Designing a minibinder against chorismate–pyruvate lyase

The target is chorismate–pyruvate lyase from Tolumonas: MSKVNHGSLSTLTPQGRLLPYTGHLDALCWSSAAALPLKKAQTDWLLFSGSLTARLQQHTDALSLQLLTSGWQPDEQIPGRLVRQVLLSDGQHPWIWGLTQVDASQLQQEADLLHWSAQPLGVLLFAEEQASVRQFEIADFAASAEFCSMLPQWGCSVRRPLWGRRSVLQFRSCRLLLTEVFLPEHPMYGV

The starting minibinder is: MITLTLKTPDGTGEATLIPVRDDDGRVTEFLPLIIRPFKGSLLTEALIDEAERRAREELAEYRRQ

Predicted structure:
Amino acid sequence: MSKVNHGSLSTLTPQGRLLPYTGHLDALCWSSAAALPLKKAQTDWLLFSGSLTARLQQHTDALSLQLLTSGWQPDEQIPGRLVRQVLLSDGQHPWIWGLTQVDASQLQQEADLLHWSAQPLGVLLFAEEQASVRQFEIADFAASAEFCSMLPQWGCSVRRPLWGRRSVLQFRSCRLLLTEVFLPEHPMYGV
Amino acid sequence: MITLTLKTPDGTGEATLIPVRDDDGRVTEFLPLIIRPFKGSLLTEALIDEAERRAREELAEYRRQ
Repeated sequence: MSKVNHGSLSTLTPQGRLLPYTGHLDALCWSSAAALPLKKAQTDWLLFSGSLTARLQQHTDALSLQLLTSGWQPDEQIPGRLVRQVLLSDGQHPWIWGLTQVDASQLQQEADLLHWSAQPLGVLLFAEEQASVRQFEIADFAASAEFCSMLPQWGCSVRRPLWGRRSVLQFRSCRLLLTEVFLPEHPMYGV
Repeated sequence: MITLTLKTPDGTGEATLIPVRDDDGRVTEFLPLIIRPFKGSLLTEALIDEAERRAREELAEYRRQ
């Protein structure tokens, strides 16, 4: 281990990195918000179409970003798809697990992969500000034992239900598939 | 791990970088593990981009060694 300044290593890999989620999402039951028993505050957060990062920073002055996967690398099980995972955290409490995917139907040629993989992380994470219309599907991630097994490893408590949303975001010439899980410590679950 | 101070026109913060190694133990990239703005600054697009730029610089410096 090289020279290091860090707090706790108990939640990190031997390399000092939190593990990403590597399971499937298509087995979850995705539905409209209207079909789910959401509280008012939960509906307000889950259907918010603006910059989630900007809104989170109205609730904390300590928002930080943790990368779970390196850059835009293909998922080994889904050739031609680029993925990136992050945690947005208030101090040591993760609030959002975020997944950005480039829609595989748009990756017809190697040149498209190379061009898209060169996009800076910050540009892609804030692309939400340019969206004109968003449609959200919601799922209860507590139904996935595989996903829930990650929660302790990320320093999260366990919760049921555990709400996540997905949407397609048009960004320049491409459609981004965004998936965001509102983790148990997120303020929408509070009183 | 390497901790770096980030300076951008929009604000300041720190990045914690971690080396990613291949099977031979050679560093193949530095990954921004944590990007944290300092008090008075926000997590912005510019701060994240600067962390990634600094990570690439660390890899280039490593390769020159």

All structures and binding outcomes here are computed predictions, and none has been measured.

The first variant of the binder, I34S/L43F, scores below the starting sequence and cannot be placed reliably on the target. Before mutation, I34 lies against target Q66, while L43 packs against target L63 and L65 and hydrogen-bonds to target Q57 through its backbone. Phenylalanine may be too bulky here, but the two effects cannot be separated.

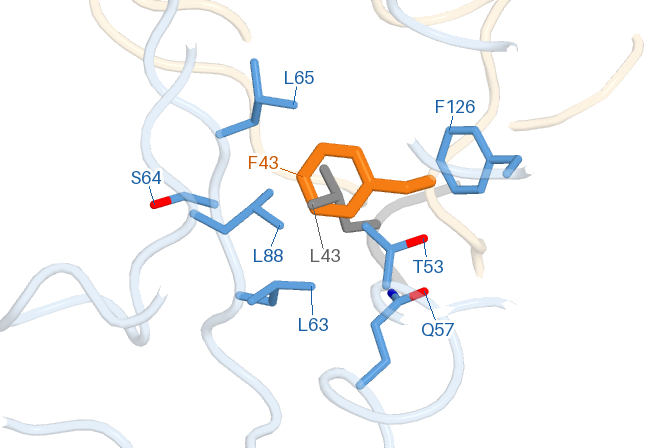
L43F near target Q57, L63 and L65, with the old side chain gray, the new one orange and target residues blue. Only one of the repeated predictions is pictured each time, with dashes for its possible hydrogen bonds; only those that persist from model to model count as bonds in the text.

E29D/P32A gives a predicted gain and becomes the parent sequence. The shorter D29 gives up a hydrogen bond to target S70, and A32 only grazes target L67, where proline packed. The binder shifts, bringing its L43 against target T53 and its E52 against target L67. This reseating may outweigh the lost contacts.

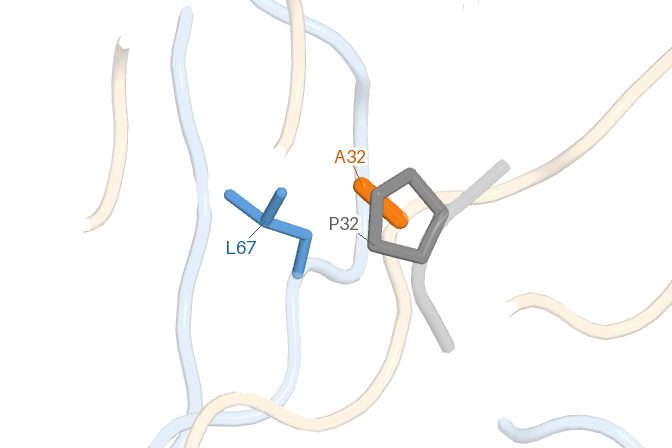
P32A beside target L67.

S41M/E52P scores far below the new parent, with no reliable pose. In the parent, the S41 backbone hydrogen-bonds to target Q57, and helical E52 forms a salt bridge with target R84 and a hydrogen bond to the target's G71 backbone. Proline removes the charge and tends to break helices, making it the likelier culprit.

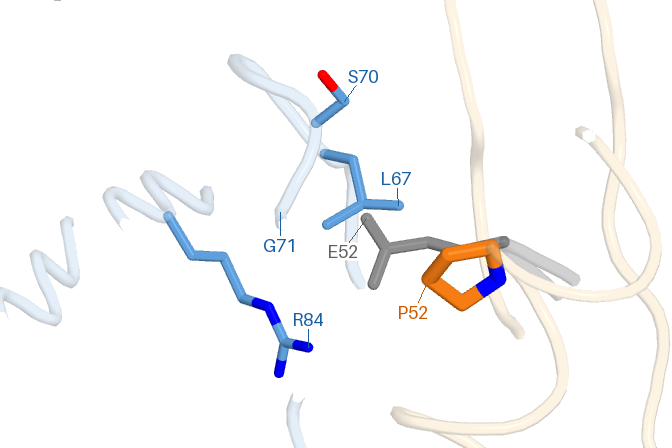
E52P laid onto the parent's pose, near target L67, G71 and R84.

I34S/P37A/E52G brings a predicted loss. S34 packs against target Q66, and strand position 37 stays marginal, but G52 has no side chain to reach target R84. The binder moves, and its I35 and L43 leave target L65. Losing the salt bridge plausibly contributes.

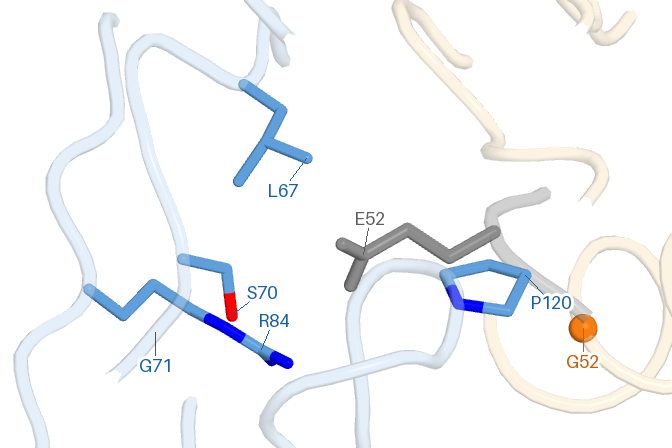
E52G with target L67, S70 and R84.

With I35M/R36K/D49P the predicted loss is large, and no dependable pose emerges. In the parent, I35 pairs backbone to backbone with target L65, R36 lies against target S64, and D49 engages target R84 and the backbone of target G122 and V123. Proline would forfeit those polar bonds and probably distort the helix, though the strand mutations may also matter.

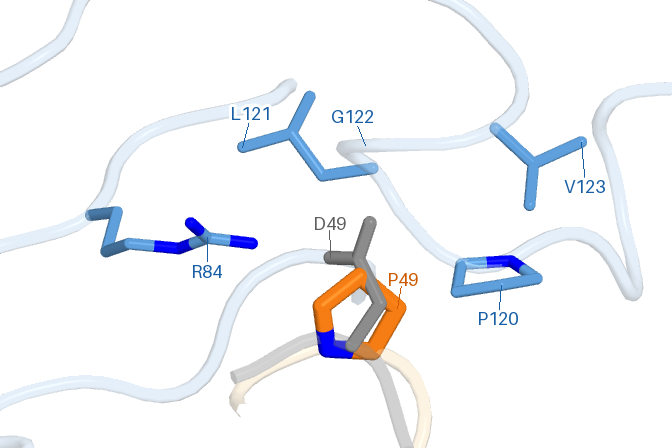
D49P laid onto the parent's pose, near target R84, G122 and V123.

F30W/L31A/I34T scores above the parent and replaces it. On the binder's third strand, position 31 trades target R17 for S70, and T34 remains lightly engaged near target Q66. Loop residue W30, like the phenylalanine before it, has no stable partner. These contacts do not explain the gain.

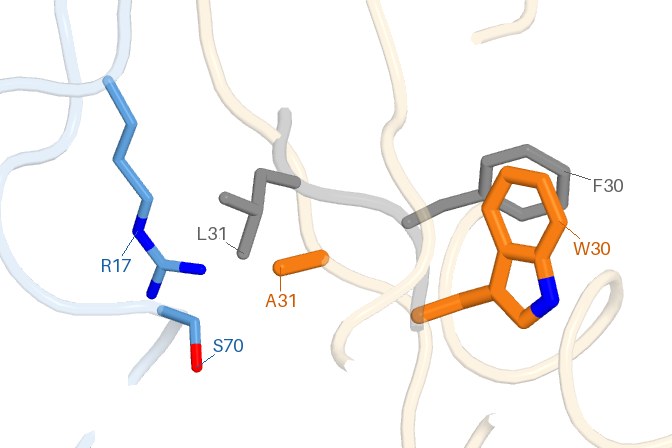
L31A and F30W near target R17 and S70.

A46S scores level with the parent and is not kept. Neither side chain at this helix position holds a contact with the target, so the added hydroxyl presumably has little to do.

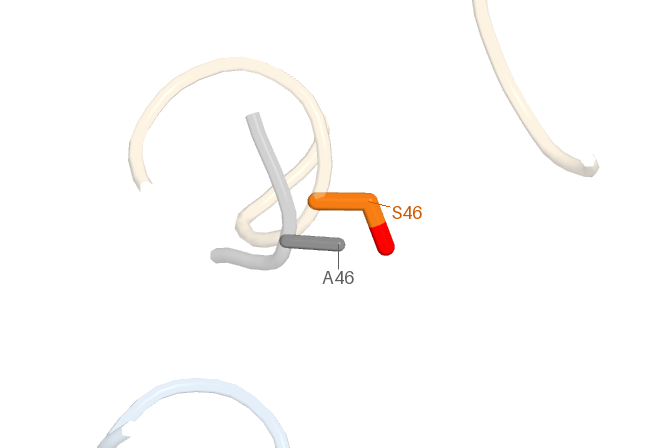
A46S, with no target residue close enough to draw.

A predicted loss follows from I18V/S41Q. Position 18, on the second strand, only brushes the target either way. Q41 loses serine's backbone hydrogen bond to target Q57, and neighboring L42 slides from target A54 to Q57. A longer side chain at 41 may unsettle this loop, which would also fit the methionine variant.

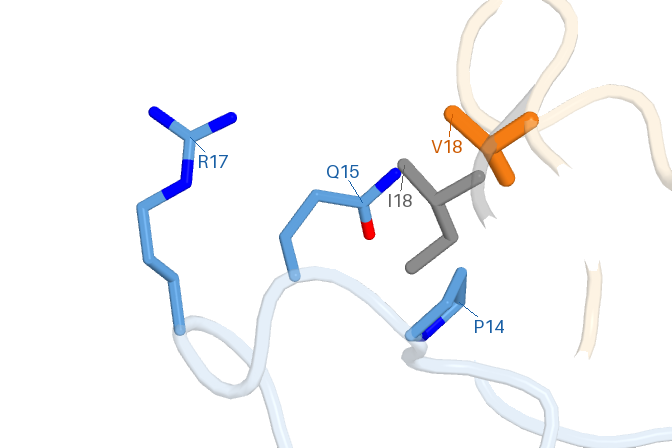
I18V near target P14, Q15 and R17.

D23E also scores below the parent. Neither acid makes a lasting target contact from this loop, yet the pose shifts, breaking the hydrogen bonds from binder S41 to target Q57 and from binder D49 to target G122. Why one extra methylene does this is unclear.

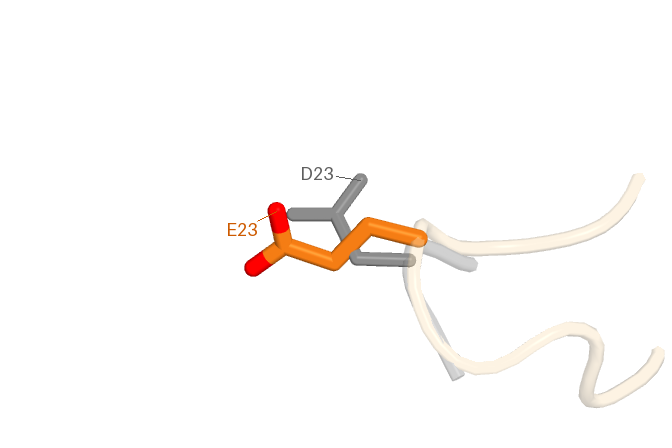
D23E, with the old binder laid onto the new pose and no target residue close enough to draw.

L42V alone produces a large predicted loss. Leucine packs against A54 on a target helix, whereas the shorter valine rests on target Q57, and the S41 hydrogen bond disappears as the binder moves. Leucine's reach seems to hold this loop in place. Separately, E45R/E52Y scores far below the same parent and yields no trustworthy pose. Both helical glutamates form salt bridges with target R84. Tyrosine cannot supply that charge, and arginine probably repels the target's own arginine.

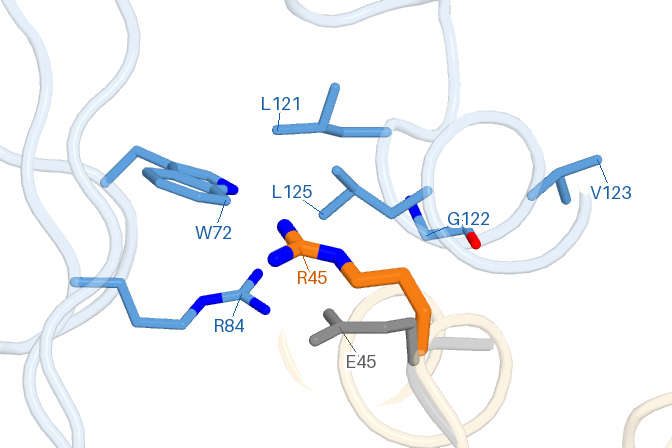
E45R laid onto the parent's pose, near target R84, G122 and L125.

The L42V result is especially informative because it involves a single mutation. Both side chains are hydrophobic, but valine branches next to the backbone, so the predicted loss points to size and shape more than to polarity.

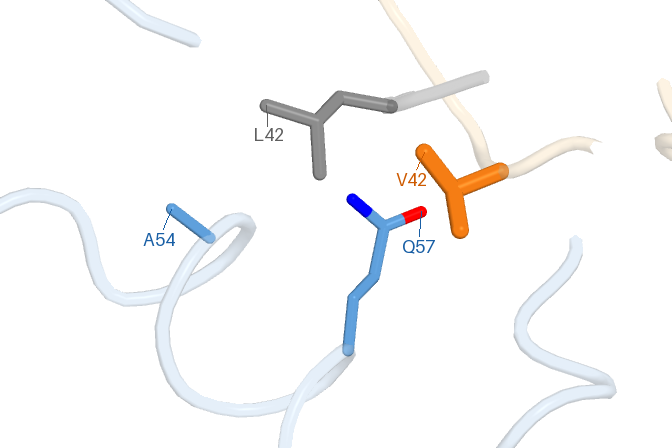
L42V beside target A54 and Q57.

D29Q/L43W/D49E falls far below the parent, again without a reliable pose. D29 is peripheral, but L43 fits against target L63 and L65, and D49 links target R84 with the G122 backbone. Tryptophan may crowd the site, as phenylalanine may have done, and glutamate may be too long to preserve aspartate's geometry.

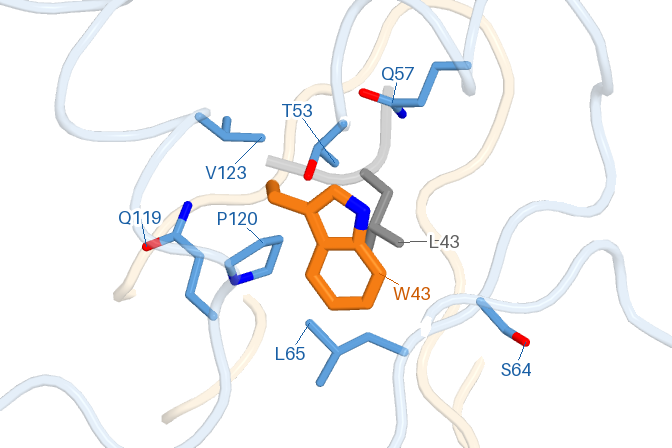
L43W near target T53, Q57 and L65.

V20A delivers a predicted gain and is carried forward. This loop position goes from grazing target R17 to having no steady contact. In the shifted pose, binder W30 and L33 pack against target L67, and W30 hydrogen-bonds to its backbone. The benefit appears indirect, with the smaller side chain perhaps letting the binder settle against the target strand.

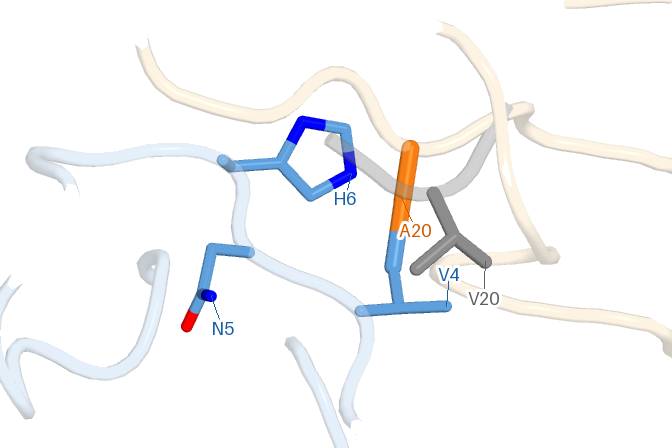
V20A, with the old binder laid onto the new pose, near target V4, N5 and H6.

T34Q/I48E scores far below this parent. Q34 moves from target Q66 to a hydrogen bond with S64, and helical E48 swaps packing on target L65 for a salt bridge with R84. Meanwhile binder W30 leaves target L67. The new polar bonds apparently fail to repay the lost hydrophobic packing.

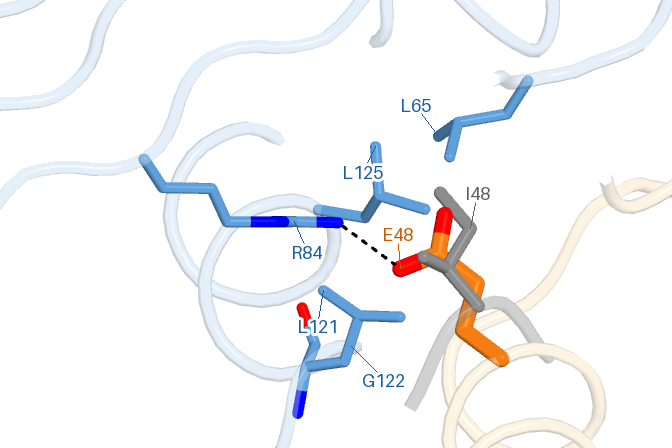
I48E among target L65, R84 and G122.

A46S, tried on the current parent, makes essentially no difference and is set aside. Binder A31 picks up contact with target R17, but position 46 still has no steady partner.

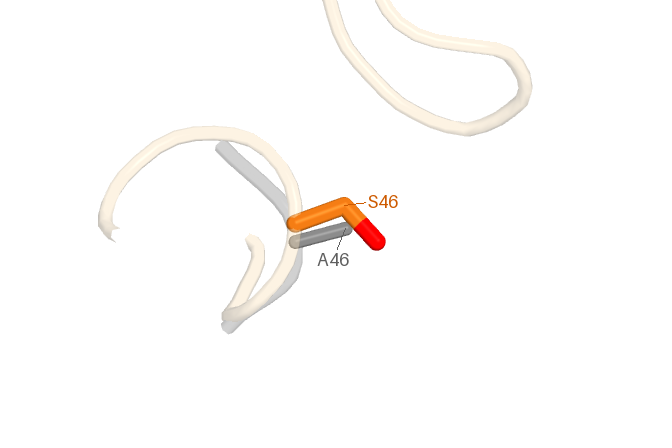
A46S, with no target residue within drawing range.

For A31I/L33V/E45D the prediction is a large loss. I31 reaches target S70, and V33 keeps its backbone pairing with target L67 but loses the side-chain packing. D45 gives up the salt bridge to target R84 and lies against target F126. Shortening positions 33 and 45 may leave both unable to reach their partners.

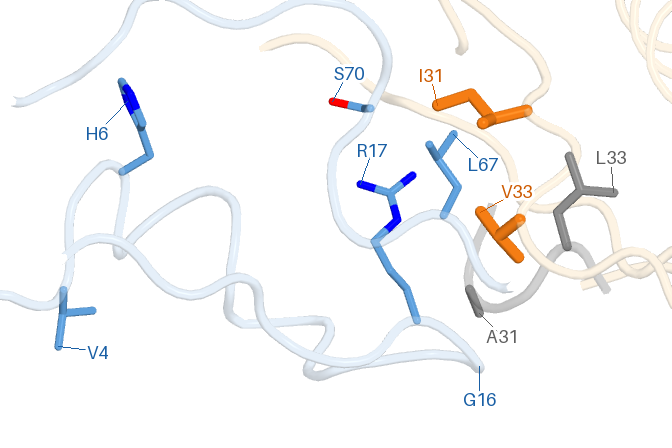
L33V and A31I near target R17, L67 and S70.

D23L/L42S/R56H lands far below the parent. L23 loses aspartate's contact with target S8, S42 leaves target A54, and H56 lacks arginine's hydrogen bond to the target's S70 backbone. Any could contribute, though the valine result already suggests that position 42 tolerates shortening poorly.

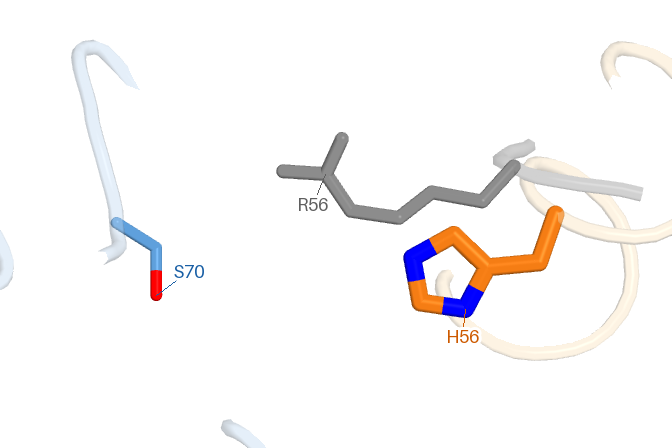
R56H beside target S70.

R56Y by itself causes a large predicted loss. Tyrosine makes no stable contact from this helix position, the hydrogen bond to target S70 disappears, and binder W30 comes off target L67. Arginine's long, flexible hydrogen-bond donor seems to reach a backbone site that neither ring can.

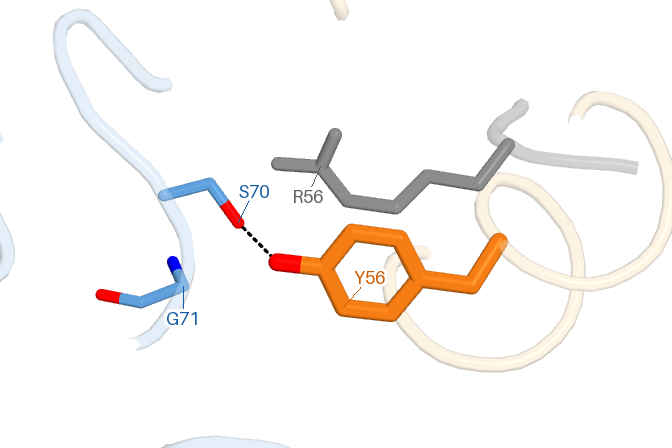
R56Y near target S70 and G71.

The best design carries V20A/E29D/F30W/L31A/P32A/I34T and scores far above the start, with a confidently predicted interface: MITLTLKTPDGTGEATLIPARDDDGRVTDWAALTIRPFKGSLLTEALIDEAERRAREELAEYRRQ

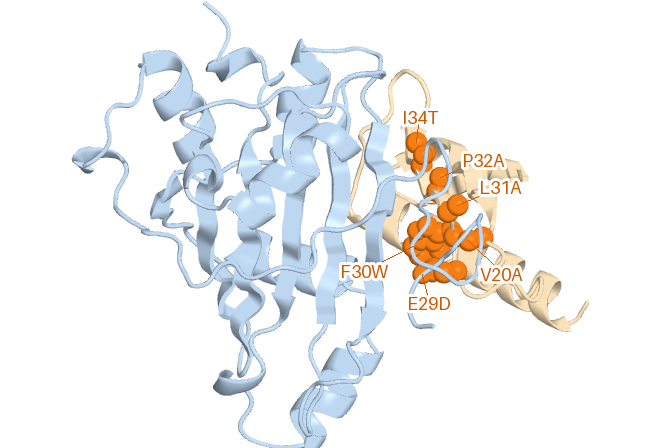
The final complex, with the target pale blue, the binder pale orange and side chains that differ from the start as orange spheres.

The predictions favor a binder whose L33 and I35 pair with the target backbone at L67 and L65. Hydrophobic side chains surround this pairing: binder W30 and L33 on target L67, binder L43 and I48 on target L65, and binder L42 on target A54. The backbones of binder S41 and L43 hold target Q57. On the binder helix, E45, D49 and E52 supply negative charge to target R84, while R56 reaches the target's S70 backbone. Small residues at binder positions 20, 31 and 32 accompany the gains, though only V20A is isolated.

The clearest things to avoid are shortening L42 and replacing R56 with a ring, and even D23E is disfavored. Variants with several mutations also argue, less directly, against aromatics at 43, longer side chains at 41, charge at 48, helix prolines, and removing or resizing the acids that face target R84.